User: The target is the phosphotyrosine protein phosphatase I domain-containing protein from a Clostridiales bacterium.

Target sequence: MQGNIKLCFICTGNTCRSFMAERIMKANLKKAGIDFVKVSSRGLNATGEMSAENACKALKSLGYPSTKRKSVALKKFDQKTLYVAMTTAHKNKVAGRVIEMKDLIGREIPDPYGQDLDTYTECAKIIESACKVLTEKLIRIGGEK

Starting minibinder: MNLAIFAGGKIHEQHPEPIDPDDPDKTSIEVTIKLNNGETIELILTEKAFQEIDYIVNTGDEEYEDLPPEEAYERLKKAIIKAYKKYN

A model of the two together, with the target as the first chain:
């Protein structure tokens, strides 16, 4: 069975929120045994910067893979990808199939940029809650087949 | 939520895990790269090589979107090998 669903988390820089969301979602899917979903992340204004140090530390503290990587810009919209936006402002800049974190957990993901580790860790926990909801939805899709 | 089943995509990456999380200076990062043609590429990478190869894999669908699939896979593998030799 090939990767049948593409999910792409989106924020501005792809060094903080969408980077953390990708790492958390990949780990959740691996733990759930889901292999029909390809997870990626992009930034609307990404410039190839490395992941934020505090984003990596927050991931590590929660038990997720924390290796930093280069940010990736969202250059083209793929009609077959479901985009997951951190905020409504991000959603409004995406052409195509997009949901937002508010649809999953009732709130936007706050911007931790420039703030301390506690703020990044709180942000990661909010993202974790959204990823859990999304993983549960994907389990139901996989089970229906 | 409207999740589309995506049947395309030439490349996907498995989640990287460190081999020795207690010694980051000696950390080797195990990566499994699954291509949609069924091929699997397994690598043990330094942190620097991982950063470069992760970028190559993560952007491969966009970079090679206009190529026939067999050529796209060959170009991707060549780029991975080049980065491996340079940074690993």
């Amino acid at each position: 069975m090939q990767g049948n669903i593409k999910l792409c988390f989106i924020c501005t820089g792809n060094t903080c929120r969408s980077f953390m969301a990708e790492r958390i979602m990949k780990a959740n899917l691996k733990k759930a045994g889901i292999d029909f979903v390809k997870v990626s992340s992009r930034g609307l204004n990404a410039t190839g910067e490395m992941s934020a140090e505090n984003a990596c530390k927050a991931l590590k503290s929660l038990g997720y893979p924390s290796t930093k990587r280069k940010s990736v810009a969202l250059k083209k919209f793929d009609q077959k990808t479901l985009y997951v936006a951190m905020t409504t402002a991000h959603k409004n800049k995406v052409a195509g199939r997009v949901i937002e974190m508010k649809d999953l957990i009732g709130r936007e993901i706050p911007d931790p940029y420039g703030q301390d580790l506690d703020t990044y860790t709180e942000c990661a926990k909010i993202i974790e809650s959204a990823c859990k909801v999304l993983t549960e939805k994907l389990i139901r899709i996989g089970g229906e087949k | 939520m409207n999740l589309a089943i995506f049947a395309g995509g030439k490349i996907h990456e498995q989640h990287p895990e460190p081999i020795d999380p207690d010694d980051p200076d000696k950390t080797s990062i195990e990566v499994t790269i699954k291509l949609n043609n069924g091929e699997t590429i397994e690598l043990i990478l330094t942190e620097k090589a991982f950063q470069e190869i992760d970028y190559i894999v993560n952007t491969g669908d966009e970079e090679y979107e206009d190529l026939p699939p067999e050529e796209a896979y060959e170009r991707l593998k060549k780029a991975i090998i080049k980065a491996y030799k340079k940074y690993n």

Expert: All structures and binding effects here come from a computer model, not from measurement.

User: The first mutant changes the binder's A to S at position 4 and Y to I at position 55. Loop residue A4 grazes target K6, while helical Y55 rests against target K70 and V72. What happens?

Expert: Binding is predicted to suffer greatly, and the model finds no reliable pose. Isoleucine may cover that patch less well than a broad aromatic ring, though either replacement could be responsible.

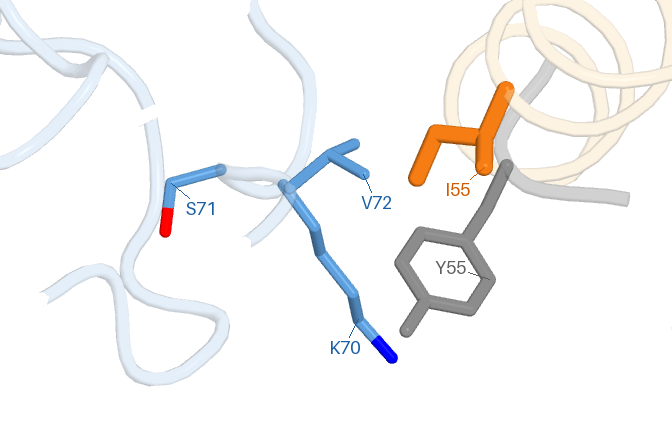
Y to I at position 55 near target K70, S71 and V72, with the old side chain gray, the new one orange and the target blue. Here and below, any dashes link polar atoms that lie close in one sampled model; the text follows the consensus of the predictions, so the two can differ.

User: Back on the starting design, what about M to I at position 1, N to F at 2 and E to Y at 47? The first two are loop residues without stable contacts; helical E47 brushes target T67 and K68.

Expert: This mutant is less likely to bind, by the model, and its placement is uncertain. Losing a negative charge near target K68 may contribute.

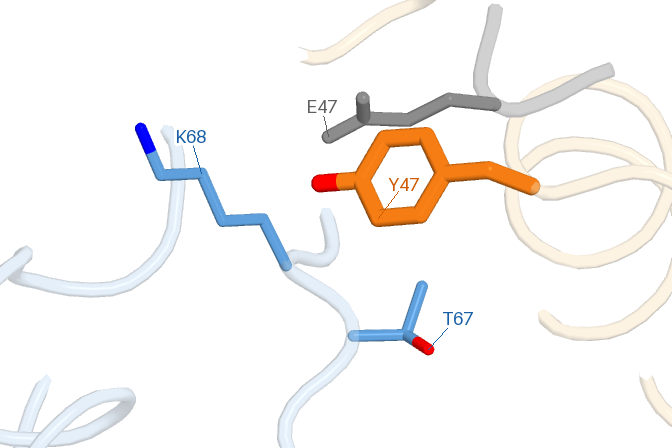
E to Y at position 47, beside target T67 and K68.

User: And G to Q at position 8, E to K at 17 and E to L at 47? Neither loop residue, G8 or E17, holds onto the target.

Expert: The replacements are predicted to impair binding severely, leaving no dependable pose. Two acids disappear and a lysine arrives, which probably suits this lysine- and arginine-rich surface poorly.

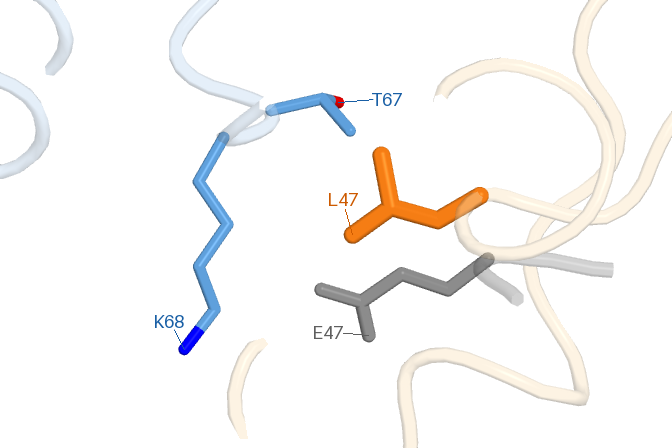
E to L at position 47, overlaid on the earlier pose near target T67 and K68.

User: Suppose F goes to V at position 6 and E to D at 47. F6, in a loop, leans on target N4.

Expert: By the model, binding becomes far less likely, with no trustworthy pose. Aspartate keeps the charge, so its shorter reach or valine's smaller surface may be the problem.

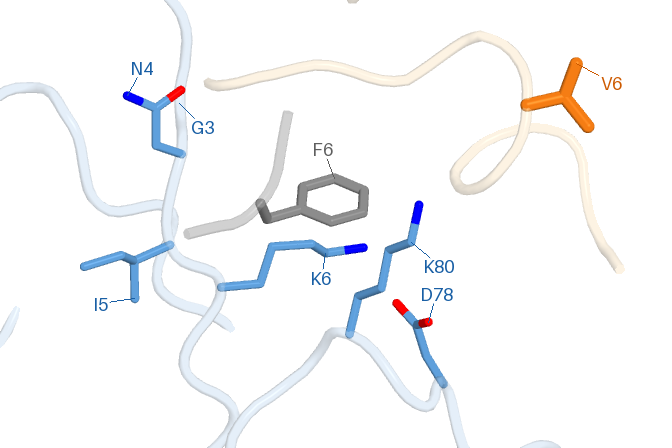
F to V at position 6, overlaid on the earlier pose near target N4, K6 and K80.

User: What about F to E at position 6 with F to Y at 50? Helical F50 lies against target T67.

Expert: The pair is predicted to improve binding and becomes the best design so far. The binder shifts, bringing its E13 against target P65, while E6 grazes target K6. Y50 keeps the T67 contact and hydrogen-bonds to target R23. Its added hydroxyl plausibly helps, though neither replacement is tested alone.

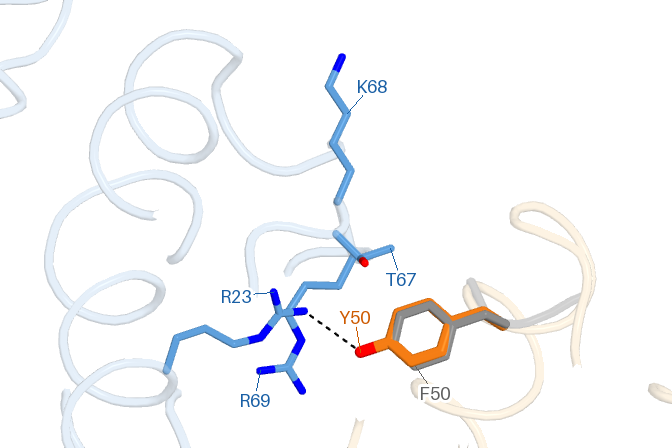
F to Y at position 50, with target R23, T67, K68 and R69.

User: From there, take I to Q at position 5, E back to F at 6 and Q to D at 14. Of these loop residues, only E6 touches the target, lightly.

Expert: Predicted binding falls sharply. Q5 and F6 find no lasting partner, and D14 only skims target K30. Binder M1 and L3 actually gain contacts, so the contacts don't explain the drop.

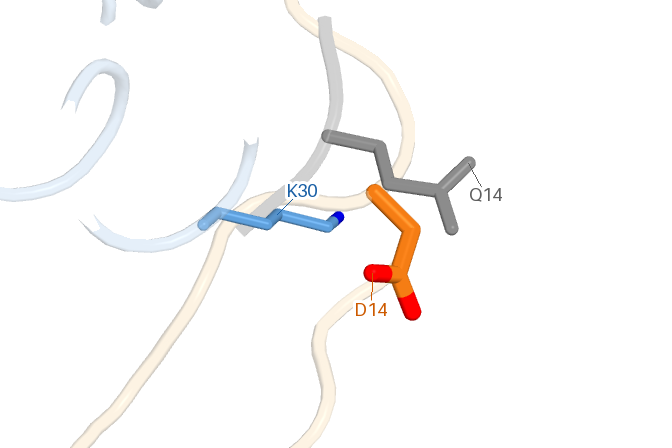
Q to D at position 14, near target K30.

User: Instead, try E to S at position 6, K to S at 10 and N to G at 36. Strand residue K10 meets target K38 and hydrogen-bonds to the target's D35 backbone; loop residue N36 bonds to target N4.

Expert: This mutant is more likely to bind, by the model, and all three replacements carry forward. S10 and G36 retain only glancing contacts, but the pose shifts. S6 hydrogen-bonds to target K38, and binder G9 and I11 gain backbone hydrogen bonds with target K38 and K26. Removing a lysine beside K38 may let the strand settle closer.

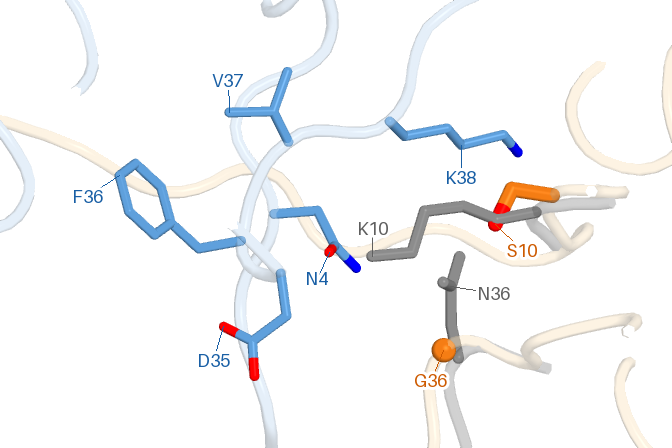
K to S at position 10 and N to G at 36, with target N4, D35 and K38.

User: What do M to Y at position 1 and H to M at 15 do? In the loops, M1 now sits against target I5 and I141, and H15 brushes target P65.

Expert: They are predicted to improve binding, giving a new best design so far. Y1 covers the same two isoleucines, and M15 nestles against target Y64 and P65. Both plausibly bury more nonpolar surface.

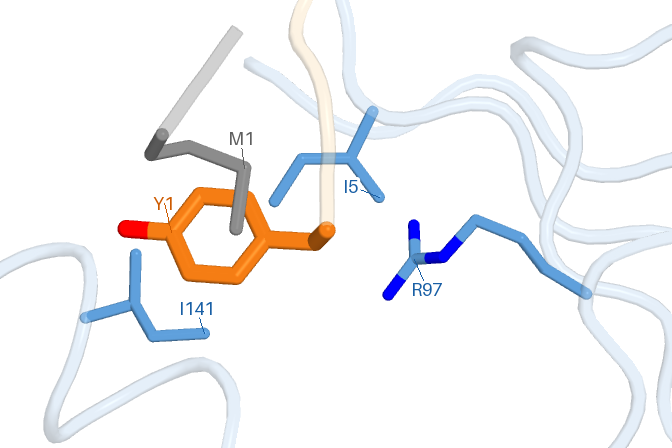
M to Y at position 1 near target I5, R97 and I141, with the old binder overlaid on the new pose.

User: Building on that, how about Y to G at position 1 and A to K at 4? A4 now contacts target K6 and K80 and shares a backbone hydrogen bond with target N4.

Expert: The model rates this mutant less likely to bind. G1 leaves the isoleucines, binder L3 loses target G3 and N4, and K4 lands near target K80. Lost packing and charge repulsion probably outweigh a new bond from the binder's G8 backbone to target K38.

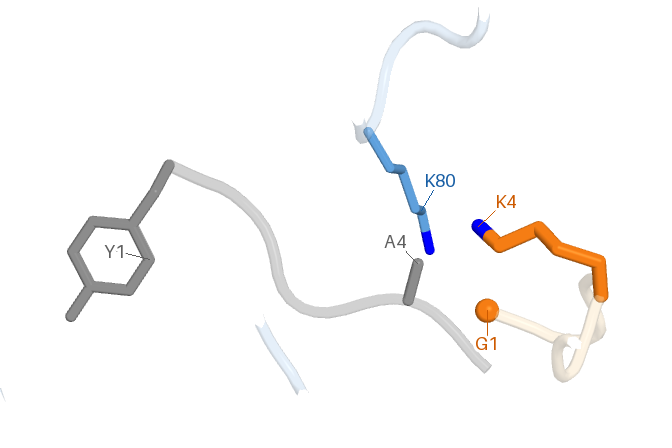
A to K at position 4 and Y to G at 1, near target K80, with the old binder overlaid on the new pose.

User: Consider I to Q at position 5, M to S at 15 and N to W at 58. I5 skims target Q2 and G3, M15 covers target Y64 and P65, and helical N58 hydrogen-bonds to target R42 through both side chain and backbone.

Expert: A large loss of binding is predicted, with no credible pose. Tryptophan may be too bulky beside R42, and serine offers little nonpolar surface.

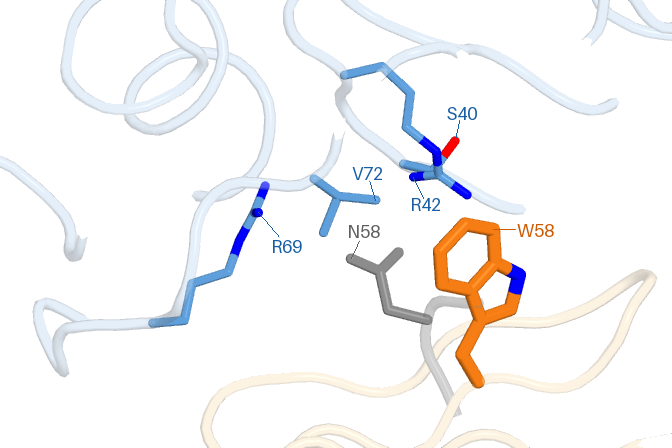
N to W at position 58, among target S40, R42, R69 and V72.

User: What of E to Q at position 52 and E to A at 65? Helical E52 forms a salt bridge with target K70, and loop residue E65 with target K76.

Expert: These are predicted to impair binding. Neither new residue keeps a stable contact, and binder Q51 loses its bond to the target's K68 backbone. Glutamine is about glutamate's size, suggesting that charge holds position 52 to its partner.

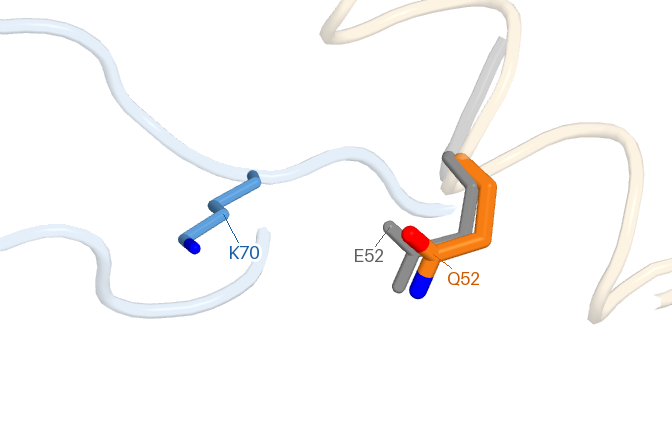
E to Q at position 52, near target K70.

User: And I to T at position 5, G to D at 9 and E to Q at 65? Strand residue G9 supplies a backbone bond to target K38.

Expert: Binding is much less likely, by the model. D9 keeps that bond, but Q65 merely brushes target K76, and T5 grazes target G3 and K80. Binder L3 and A4 lose packing, so a loosened N-terminus may compound the missing salt bridge.

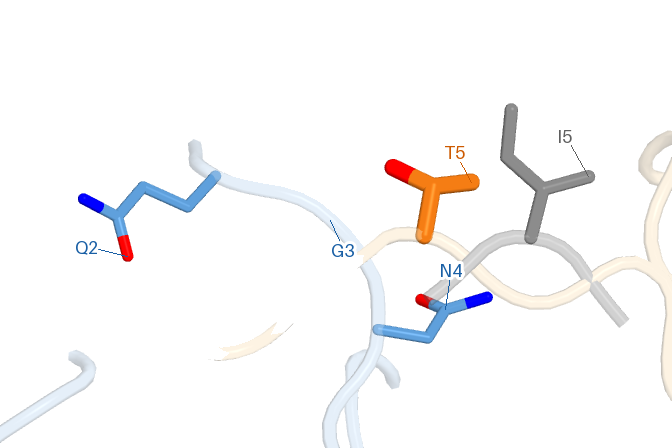
I to T at position 5, beside target Q2, G3 and N4.

User: How about Q to N at position 14 and E to R at 47? Q14 lightly touches target K30 and P65, while E47 now forms a salt bridge with target K68.

Expert: The prediction is for much weaker binding. N14 still skims K30, but R47 has no steady partner, probably because K68 repels it. Binder H12 and E13 gain contacts, while Y1 leaves its isoleucines.

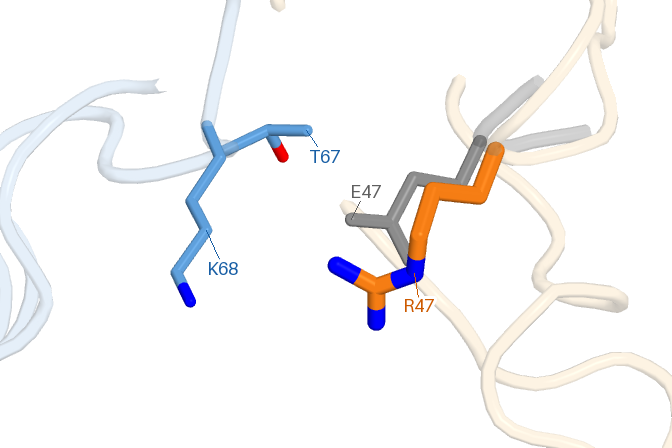
E to R at position 47, near target T67 and K68.

User: Take G to N at position 36, E to K at 52 and E to L at 62. G36 grazes target Q2; helical E52 and E62 pair with target K70 and R42.

Expert: This mutant is far less likely to bind, and the model cannot place it reliably. Removing two salt-bridging acids, one in favor of a positive charge, is the likely cause.

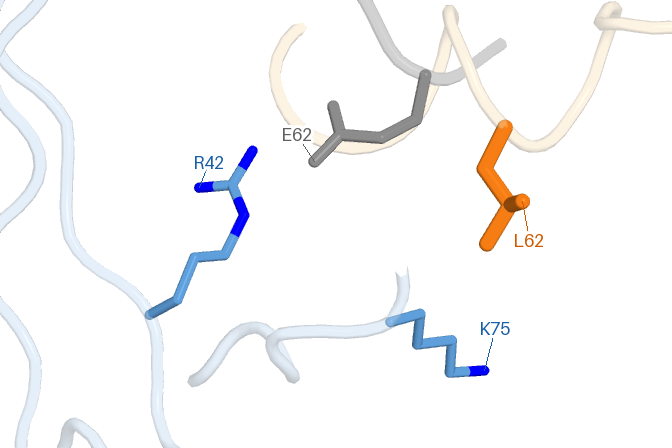
E to L at position 62, near target R42 and K75.

User: What about G to D at position 8 and Q to K at 14? G8 only brushes target K38.

Expert: They are predicted to impair binding greatly. D8 gains a salt bridge with target K6, but K14 finds no partner, the pose shifts, and binder Y1 and L3 lose packing. The loop may need glycine's flexibility, or target K30 may repel the lysine.

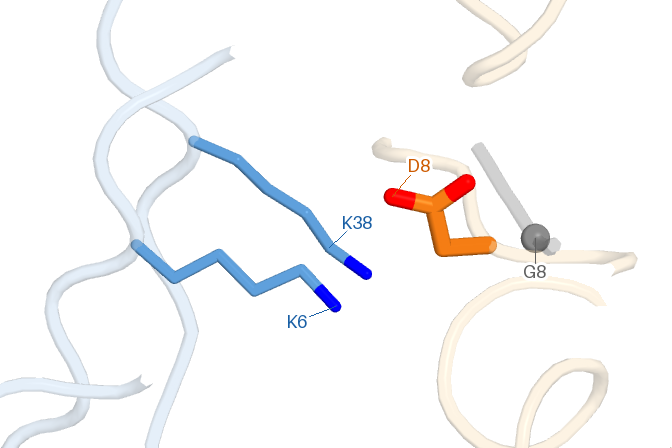
G to D at position 8, with target K6 and K38.

User: And E to M at position 13, D to N at 54 and D to E at 61? Strand residue E13 contacts target P65 and pairs with target R23. In the helix, D54 pairs with target R69, and D61 with target K6 and K38.

Expert: By the model, binding is far less likely. M13 rests on target P65 and T67, and N54 just grazes R69, so two salt bridges vanish. E61 keeps its partners but approaches the negatively charged target D78. The pose shifts and N-terminal contacts loosen, probably adding to the cost.

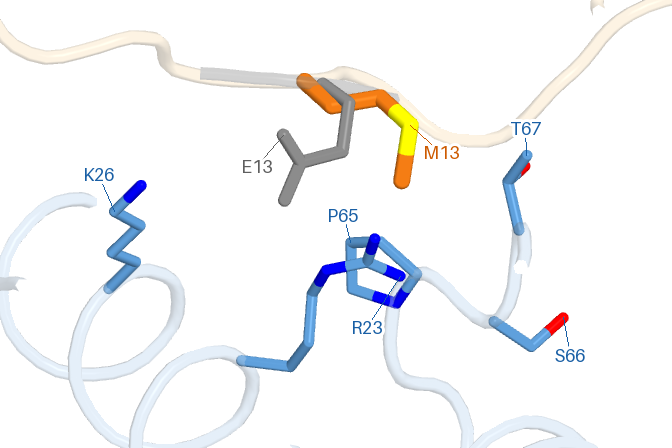
E to M at position 13, among target R23, K26, P65 and T67.

User: Which design is best overall, and what does this target want?

Expert: The best carries Y1, S6, S10, M15, G36 and Y50. It has a confidently modelled interface and is predicted to bind far better than the start.

Its sequence: YNLAISAGGSIHEQMPEPIDPDDPDKTSIEVTIKLGNGETIELILTEKAYQEIDYIVNTGDEEYEDLPPEEAYERLKKAIIKAYKKYN

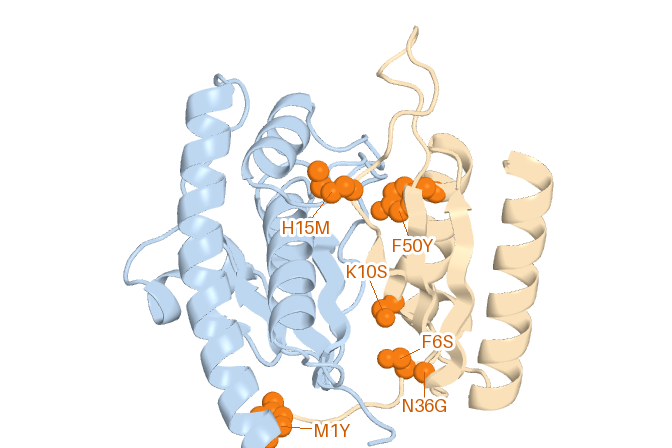
The final complex, with the target pale blue, the binder pale orange and side chains that differ from the start as orange spheres.

The predictions favor acids facing the target's positive charges: binder E13 with R23, E47 with K68, E52 with K70, D54 with R69, D61 with K6 and K38, E62 with R42, and E65 with K76. Binder N58 and Y50 add hydrogen bonds to target R42 and R23.

They also favor large, mostly nonpolar side chains: binder Y1 on I5 and I141, M15 on Y64 and P65, and Y55 on K70 and V72. Small residues at binder positions 4, 6, 8, 9 and 10 appear to let the backbone approach the target.

Because replacements come in groups, individual effects remain inferences. Still, the predictions argue against neutralizing paired acids, adding positive charges near target lysines, or gaining one contact at the expense of the N-terminal packing.